# Mutating a minibinder against a CheW-like protein

The target is a bacterial CheW-like domain-containing protein.

Target sequence: MSITSPFKLLQALDANCRKNASGLPVNKSVVDEWTGIGFKINGIPLLTKMDEVTEILPLPETVRVPGVKHWVRGLANVRGNLMPVLDMNAFLFGQDTKLRKEIRILIINQMGLVAGLLVDEVYGLRRFKPEECRDEIDPGAGPVRDYLSGTFVDQIQRWNVFSIDKLVNTEQFIRVV

Starting minibinder: GIAELGEKLLRIAKKLLPAFFSILSNKDGNEPVYEELRKEQDKYNKVFKEYKKEKKREEEEEEEEEEEE

Structure prediction before any mutation:
Amino acid sequence: MSITSPFKLLQALDANCRKNASGLPVNKSVVDEWTGIGFKINGIPLLTKMDEVTEILPLPETVRVPGVKHWVRGLANVRGNLMPVLDMNAFLFGQDTKLRKEIRILIINQMGLVAGLLVDEVYGLRRFKPEECRDEIDPGAGPVRDYLSGTFVDQIQRWNVFSIDKLVNTEQFIRVV
Amino acid sequence: GIAELGEKLLRIAKKLLPAFFSILSNKDGNEPVYEELRKEQDKYNKVFKEYKKEKKREEEEEEEEEEEE
Repeated sequence: MSITSPFKLLQALDANCRKNASGLPVNKSVVDEWTGIGFKINGIPLLTKMDEVTEILPLPETVRVPGVKHWVRGLANVRGNLMPVLDMNAFLFGQDTKLRKEIRILIINQMGLVAGLLVDEVYGLRRFKPEECRDEIDPGAGPVRDYLSGTFVDQIQRWNVFSIDKLVNTEQFIRVV
Repeated sequence: GIAELGEKLLRIAKKLLPAFFSILSNKDGNEPVYEELRKEQDKYNKVFKEYKKEKKREEEEEEEEEEEE
């Protein structure tokens, strides 16, 4: 069996982004297009703006730390840098993320915090035109609602935009003890 | 022993976890906080290397005992 290593998966995603940034269709064919990363928490499809995520990796080895909030999975070492790994299902819904091969962490670097956000699955890049944008925040989104900054609707489904900026400014998130 | 190394790692980790998040509350002029955070990270990594080395030794000794039986 050949299992794609976390490093190789990250390199593949980074290579695609560099191609797009170097004058590929994203830069030439869509001037006003919004680009984000599609992912899933508790069965809910979400988007985050591409510049709010620095990397996507499989779940690395994580050391549990007692005496902190239950949604803090622990500490991981990613290429020599320690970072907290945070279970987004546990944070939002009170239930740990199920350990499956599809789980990923979204590495963020926001306001000086470098952390991994554990999610059920990552779909990859998604692009939308401004006319696909809706300002409506879905009041039925439950615990996710407080972190939403907008919605995009395509031919297939609605995508709620999850804001990392709102997350790191939330007192519930900041208070890990 | 491996138990002592594990306990040391947990003590350092308990200091590091809240420190990572304290950055969100203290954005400007926190140079001493960042330096202390770096020192604790280096300390954690050093002890972690010892922990892994000791754990590997114990696993090798256990394998040898099983083969002799």

All structures and binding outcomes here are computed predictions, not measurements.

## Tyr44Phe

The starting design is the first incumbent, the best design so far. Its Tyr44, in the second helix, rests against target Leu82. Does the ring need its hydroxyl?

Removing it is predicted to be harmful, and the candidate cannot be placed reliably on the target. The old hydrophobic contact does not explain why, since phenylalanine keeps the ring.

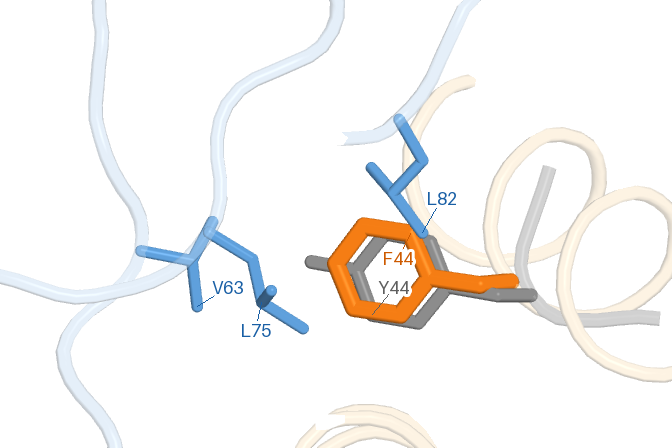
Tyr44Phe with target Val63, Leu75 and Leu82, showing the old side chain in gray, the new in orange and target residues in blue. The close-ups each come from a single predicted structure, whose polar contacts are dashed; the text goes by what most predictions agree on, which may be fewer bonds.

## Pro18Arg/Phe20Ile/Phe21Ile/Gln41Ile

In the first helix, Pro18 touches target Val177, Phe20 meets Leu75, Leu82 and Pro84, and Phe21 reaches Pro84, Leu86, Leu113, Phe173 and Val176. Binder Gln41 adjoins target Leu82. Can isoleucines and an arginine take over?

This candidate scores far below the incumbent, with no dependable binding mode. Isoleucine may cover too little of the surface the rings occupied, though no mutation can be blamed individually.

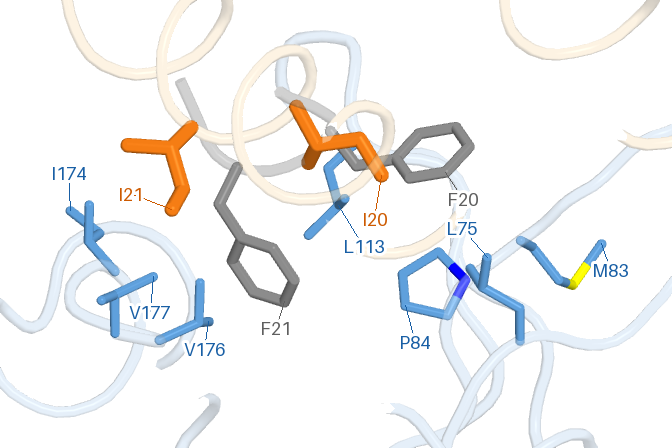
Phe21Ile and Phe20Ile laid onto the earlier pose, with target residues including Leu75, Pro84, Leu113 and Val176.

## Pro18Ala

Proline usually strains a helix, while alanine suits one. What happens if only Pro18, beside target Val177, changes?

The mutation is predicted to be harmful, and the binder's position becomes uncertain. Alanine may simply offer too little nonpolar surface here.

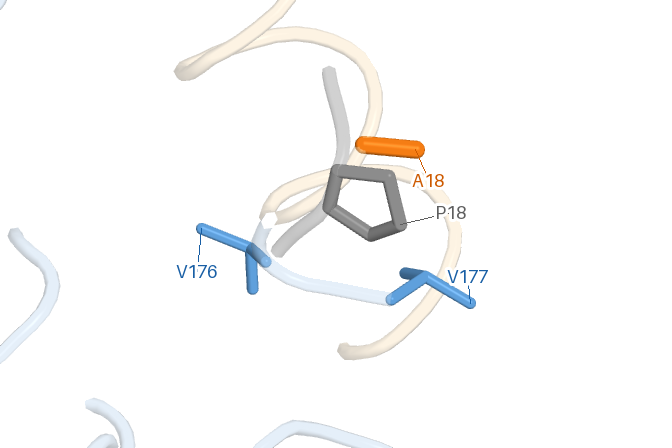
Pro18Ala with target Val176 and Val177.

## Leu16Arg/Leu24Met

Binder Leu16 contacts target Leu75, while Leu24 sits among Met111, Leu113, Val168, Phe173 and Ile174. Will longer, more flexible side chains fit?

The pair is predicted to be very harmful, leaving no trustworthy arrangement of the complex. A charge beside target Leu75 could be costly, as could methionine's flexibility.

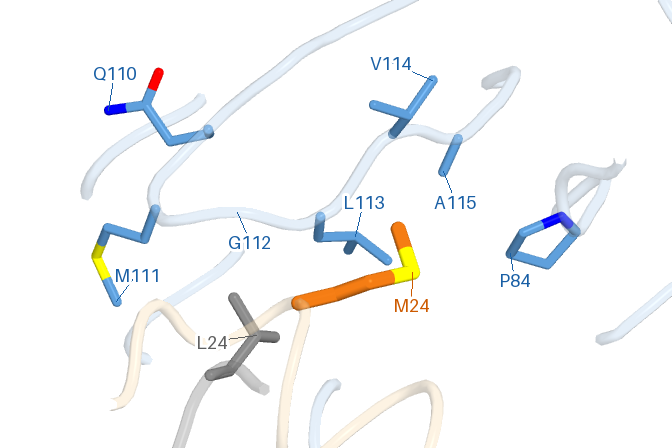
Leu24Met laid onto the earlier pose, with target residues including Met111, Gly112 and Leu113.

## Leu17Ile

Leu17, in the first helix, lies against target Val68, Val72, Leu75 and Pro84. Does moving its branch closer to the backbone matter?

It does: the candidate scores above the incumbent and replaces it. Ile17 gives up target Leu75 and adds Val65 and Val176. Binder Phe21 trades Leu113 for Trp71 and Ile174, Tyr44 picks up Leu75, and Leu24 leaves Met111. Isoleucine's shape probably seats the helix better on this valine-rich patch.

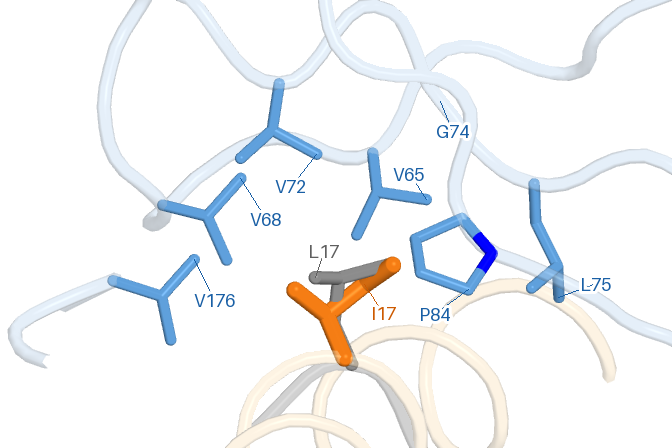
Leu17Ile with target residues including Val65, Val68, Val72, Pro84 and Val176.

## Ala13Gly/Leu16Phe

Binder Ala13 contacts target Val65, and Leu16 now only grazes Leu75 and Leu82. What comes of shrinking one and enlarging the other?

The result scores below the incumbent. Phe16 settles onto target Leu75 and Leu82, but Gly13 merely brushes Val65 and Leu75. Binder Phe20 shifts from Leu75 toward Leu113, Val114 and Ala115, while Ile17 loses Val72 and Pro84. Glycine's lost methyl and poor helix propensity may outweigh the ring's contacts.

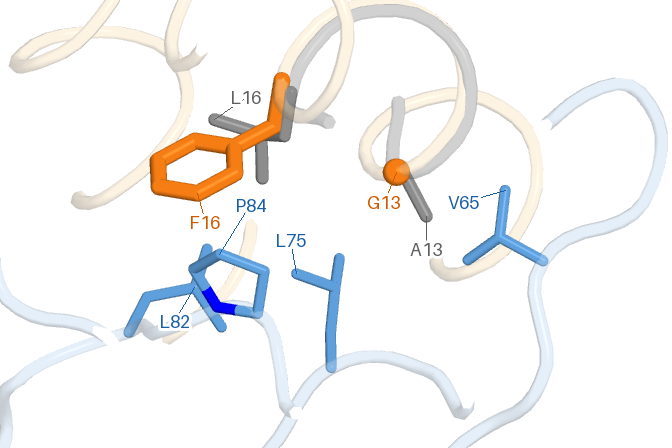
Leu16Phe and Ala13Gly with target Val65, Leu75, Leu82 and Pro84.

## Tyr44Phe with Ile17 in place

Binder Tyr44 now touches both Leu75 and Leu82 of the target. Is its hydroxyl dispensable in this setting?

Its loss is predicted to be very harmful. Phe44 keeps both partners, and the only contact lost is between binder Ile17 and target Pro84. That hardly explains so large a drop, but both backgrounds favor tyrosine.

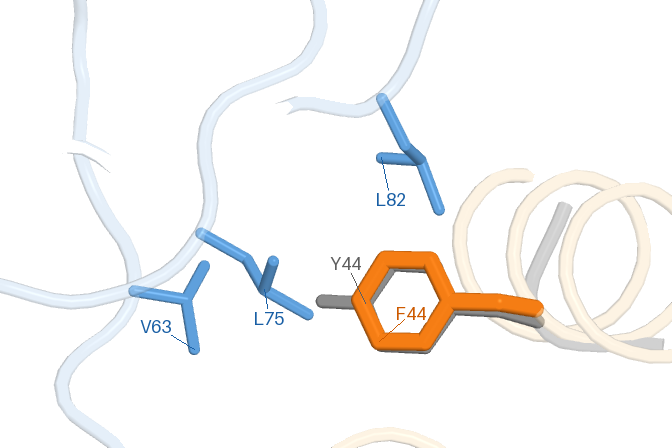
Tyr44Phe with target Val63, Leu75 and Leu82.

## Lys14Arg/Leu24Phe

In the first helix, Lys14 leans on target Pro66, and Leu24 meets Leu113, Val168, Phe173 and Ile174. Is there room for more bulk?

The candidate scores far below the incumbent. Arg14 donates a hydrogen bond to the backbone of target Pro66. Phe24 gains Gln110 and Met111 but loses Phe173, and binder Phe21 leaves Trp71. The added ring may disturb the neighboring fit, although arginine could share the blame.

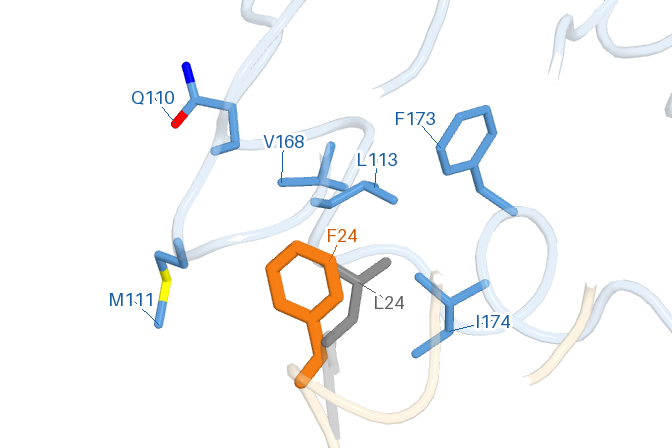
Leu24Phe with target residues including Gln110, Met111, Leu113 and Phe173.

## Lys14Leu

Binder Lys14 rests on target Pro66, a nonpolar partner. Would leucine suit it better?

No, the swap is predicted to be very harmful, and no reliable placement emerges. The old contact offers little explanation, though leucine may lack the reach this position needs.

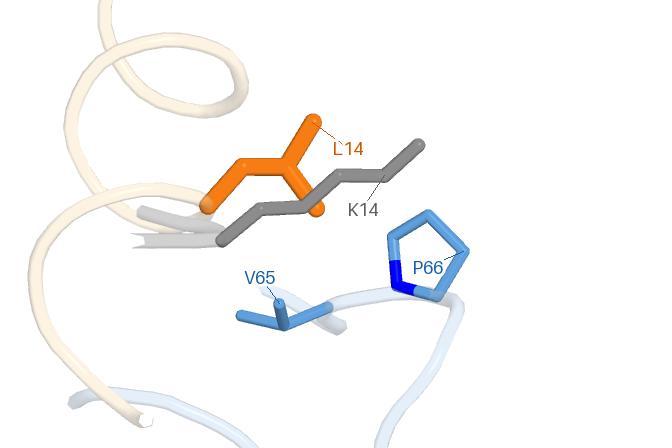
Lys14Leu with target Val65 and Pro66.

## Ala13Gly/Gly29Pro/Tyr44Phe/Asn45Ile

Binder Ala13 touches target Val65, Tyr44 meets Leu75 and Leu82, and Asn45 currently adjoins Leu82. Gly29, in the loop between the helices, has no lasting partner. How do these mutations fare together?

They score far below the incumbent, and the docking is uncertain. Tyr44Phe is already unfavorable alone and could account for this, so we learn little about the others.

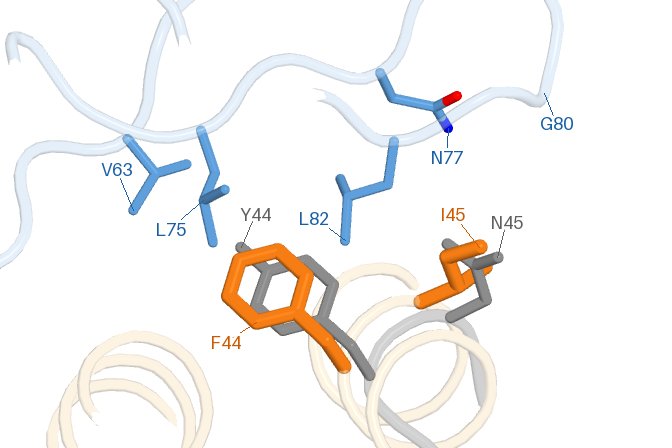
Tyr44Phe and Asn45Ile with target residues including Leu75, Asn77 and Leu82.

## Leu10Val/Ile17Leu/Phe21Ile/Gln41Tyr

Binder Leu10 skims target Arg64 and Pro66, and Gln41 touches Leu82. Ile17 occupies the valine-rich patch, while Phe21 lies among Trp71, Pro84, Leu86, Phe173, Ile174 and Val176. Can the interface absorb this reshaping?

The combination is predicted to be very harmful and yields no convincing complex. Undoing Leu17Ile while removing a well-surrounded ring probably weakens the hydrophobic center.

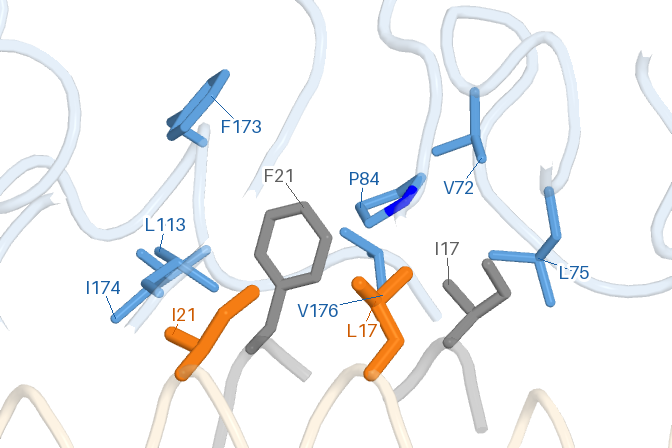
Ile17Leu and Phe21Ile with target residues including Val72, Pro84, Phe173 and Val176.

## Leu10Val/Lys14Met/Leu24Ile/Asn45Asp

Binder Leu10 and Lys14 border target Pro66, Leu24 meets the cluster around Leu113 and Phe173, and Asn45 touches Leu82. Are roughly size-preserving swaps tolerated?

These score far below the incumbent, with the binder's placement unresolved. Branching near the backbone may fit poorly at position 24, or aspartate's charge may be unwelcome beside target Leu82.

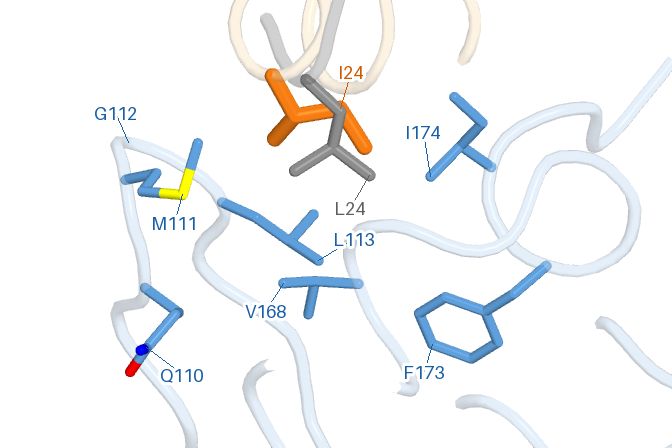
Leu24Ile with target residues including Leu113, Val168, Phe173 and Ile174.

## Leu10Tyr

Leu10, early in the first helix, has only glancing contact with target Arg64 and Pro66. Would a ring do more?

Tyrosine is predicted to be harmful. It does sit more firmly on target Pro66, so the contacts leave the decline unexplained. A closer contact need not mean a better design.

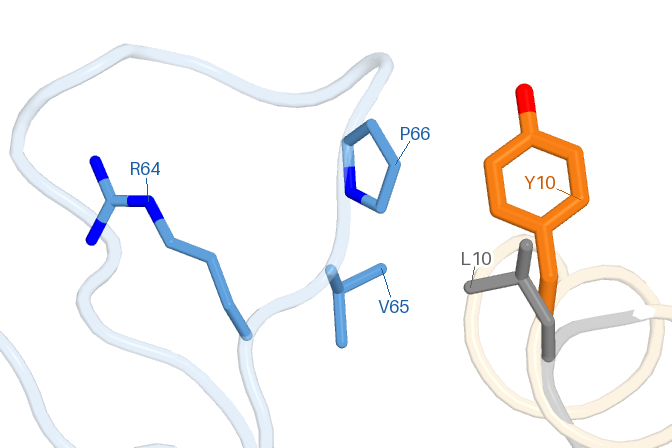
Leu10Tyr with target Arg64, Val65 and Pro66.

## Leu16Ile/Tyr44Ala

Binder Leu16 lightly touches target Leu75 and Leu82, the same pair that Tyr44 rests against. Can isoleucine and alanine cover them?

The candidate falls far below the incumbent in score and has no well-defined position. Removing the tyrosine ring probably exposes these leucines, although Leu16Ile may contribute.

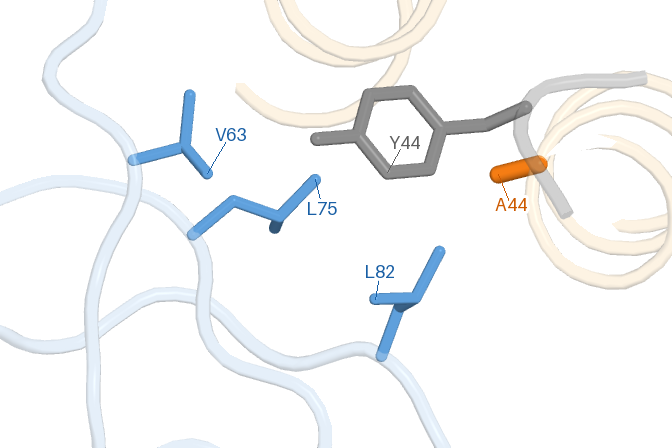
Tyr44Ala with target Val63, Leu75 and Leu82.

## Lys14Tyr/Leu16Phe/Pro18Val/Glu63Leu

Binder Lys14 contacts target Pro66, Leu16 grazes Leu75 and Leu82, and Pro18 touches Val177. Glu63, far along the second helix, has no steady partner. What does this more hydrophobic set do?

It is predicted to be helpful, and the candidate becomes the incumbent. Tyr14 reaches target Gly67, Val68 and Val177, and Phe16 covers Leu75 and Leu82. Val18 only brushes Val177, while Leu63 makes no lasting contact. As with Ala13Gly/Leu16Phe, binder Phe20 moves from Leu75 to Leu113, Val114 and Ala115, and Ile17 loses Val72 and Pro84.

The new rings plausibly bury more nonpolar surface, this time with Ala13 intact, but the credit belongs to the set.

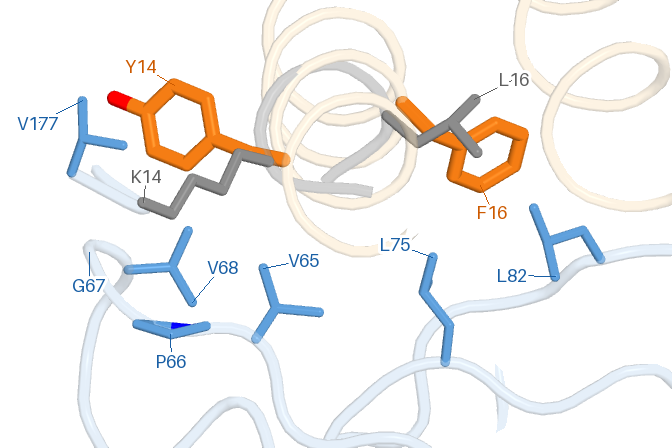
Lys14Tyr and Leu16Phe with target residues including Gly67, Val68, Leu75, Leu82 and Val177.

## Ala13Tyr/Ile23Val/Leu24Asn/Lys27Ile

Binder Ala13 touches target Val65, Ile23 touches Leu113, and Leu24 meets Leu113, Val168 and Phe173. Lys27, in the loop, leans on target Met111 and hydrogen-bonds to Asn169. What follows from redistributing bulk and polarity?

The predicted effect is very harmful, with no credible docking. Tyrosine may crowd alanine's spot, asparagine puts a polar group among hydrophobic partners, and isoleucine cannot make lysine's side-chain hydrogen bond. Any of these could contribute.

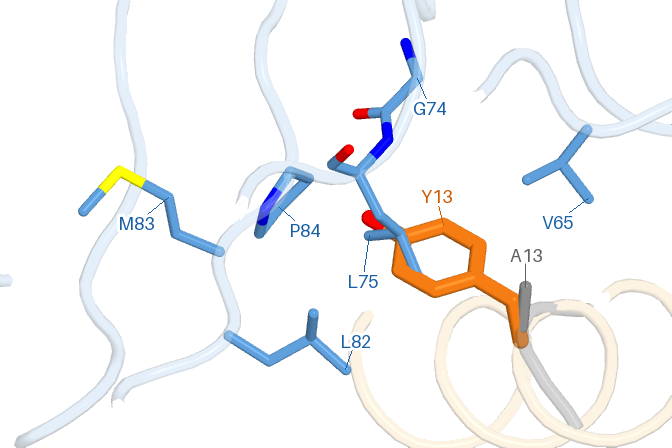
Ala13Tyr laid onto the earlier pose, with target residues including Val65, Leu75 and Pro84.

## Gly29Pro/Asn45Phe

In the incumbent, loop residue Gly29 has no steady partner, and Asn45 hydrogen-bonds to target Asn77. Is that bond worth trading for a ring, alongside a stiffer loop?

This pair scores above the incumbent and is kept. Pro29 contacts target Met111, and Phe45 spreads across Asn77, Gly80 and Leu82. Proline may steady the loop while the ring buries enough surface to offset the lost bond, but their effects are not separated.

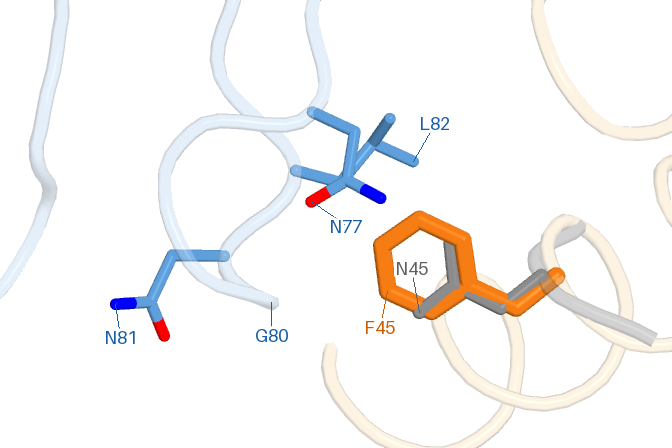
Asn45Phe with target Asn77, Gly80, Asn81 and Leu82.

## What this target wants from a binder

The best design carries Lys14Tyr/Leu16Phe/Leu17Ile/Pro18Val/Gly29Pro/Asn45Phe/Glu63Leu. It scores far above the start, and its interface is predicted with confidence.

Final minibinder: GIAELGEKLLRIAYKFIVAFFSILSNKDPNEPVYEELRKEQDKYFKVFKEYKKEKKREEEEELEEEEEE

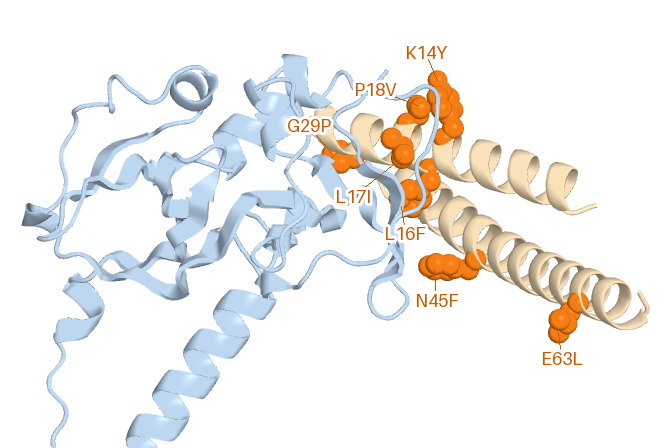
The final complex, with the target pale blue, the binder pale orange and side chains that differ from the start as orange spheres.

The predictions favor a largely hydrophobic face on the first helix. Isoleucine at position 17, facing target Val65, Val68, Leu75 and Val176, is the only improvement isolated by a single mutation. Phe20 covers target Pro84 and Leu113 through Ala115, Phe21 meets the cluster around Trp71 and Phe173, and Leu24 sits against Leu113, Val168 and Phe173. Every candidate replacing these rings or this leucine scores far lower, though always with other mutations present.

Around that center, the favored design keeps a small Ala13 against target Val65 and extends Tyr14 toward Val68 and Val177. Binder Phe16, Tyr44 and Phe45 form an aromatic cover over the target's Leu75 and Leu82 region, and Pro29 meets Met111. Polar anchoring comes from binder Tyr34 and Gln41, which hydrogen-bond to the backbones of target Met111 and Leu82, respectively.

The predictions argue against phenylalanine at 44, leucine at 14, alanine at 18 and tyrosine at 10, each unfavorable alone. Grouped mutations also suggest avoiding glycine or a large ring at 13, and charged or polar side chains at 16 and 24. This target appears to reward the particular shape of a side chain more than hydrophobicity alone.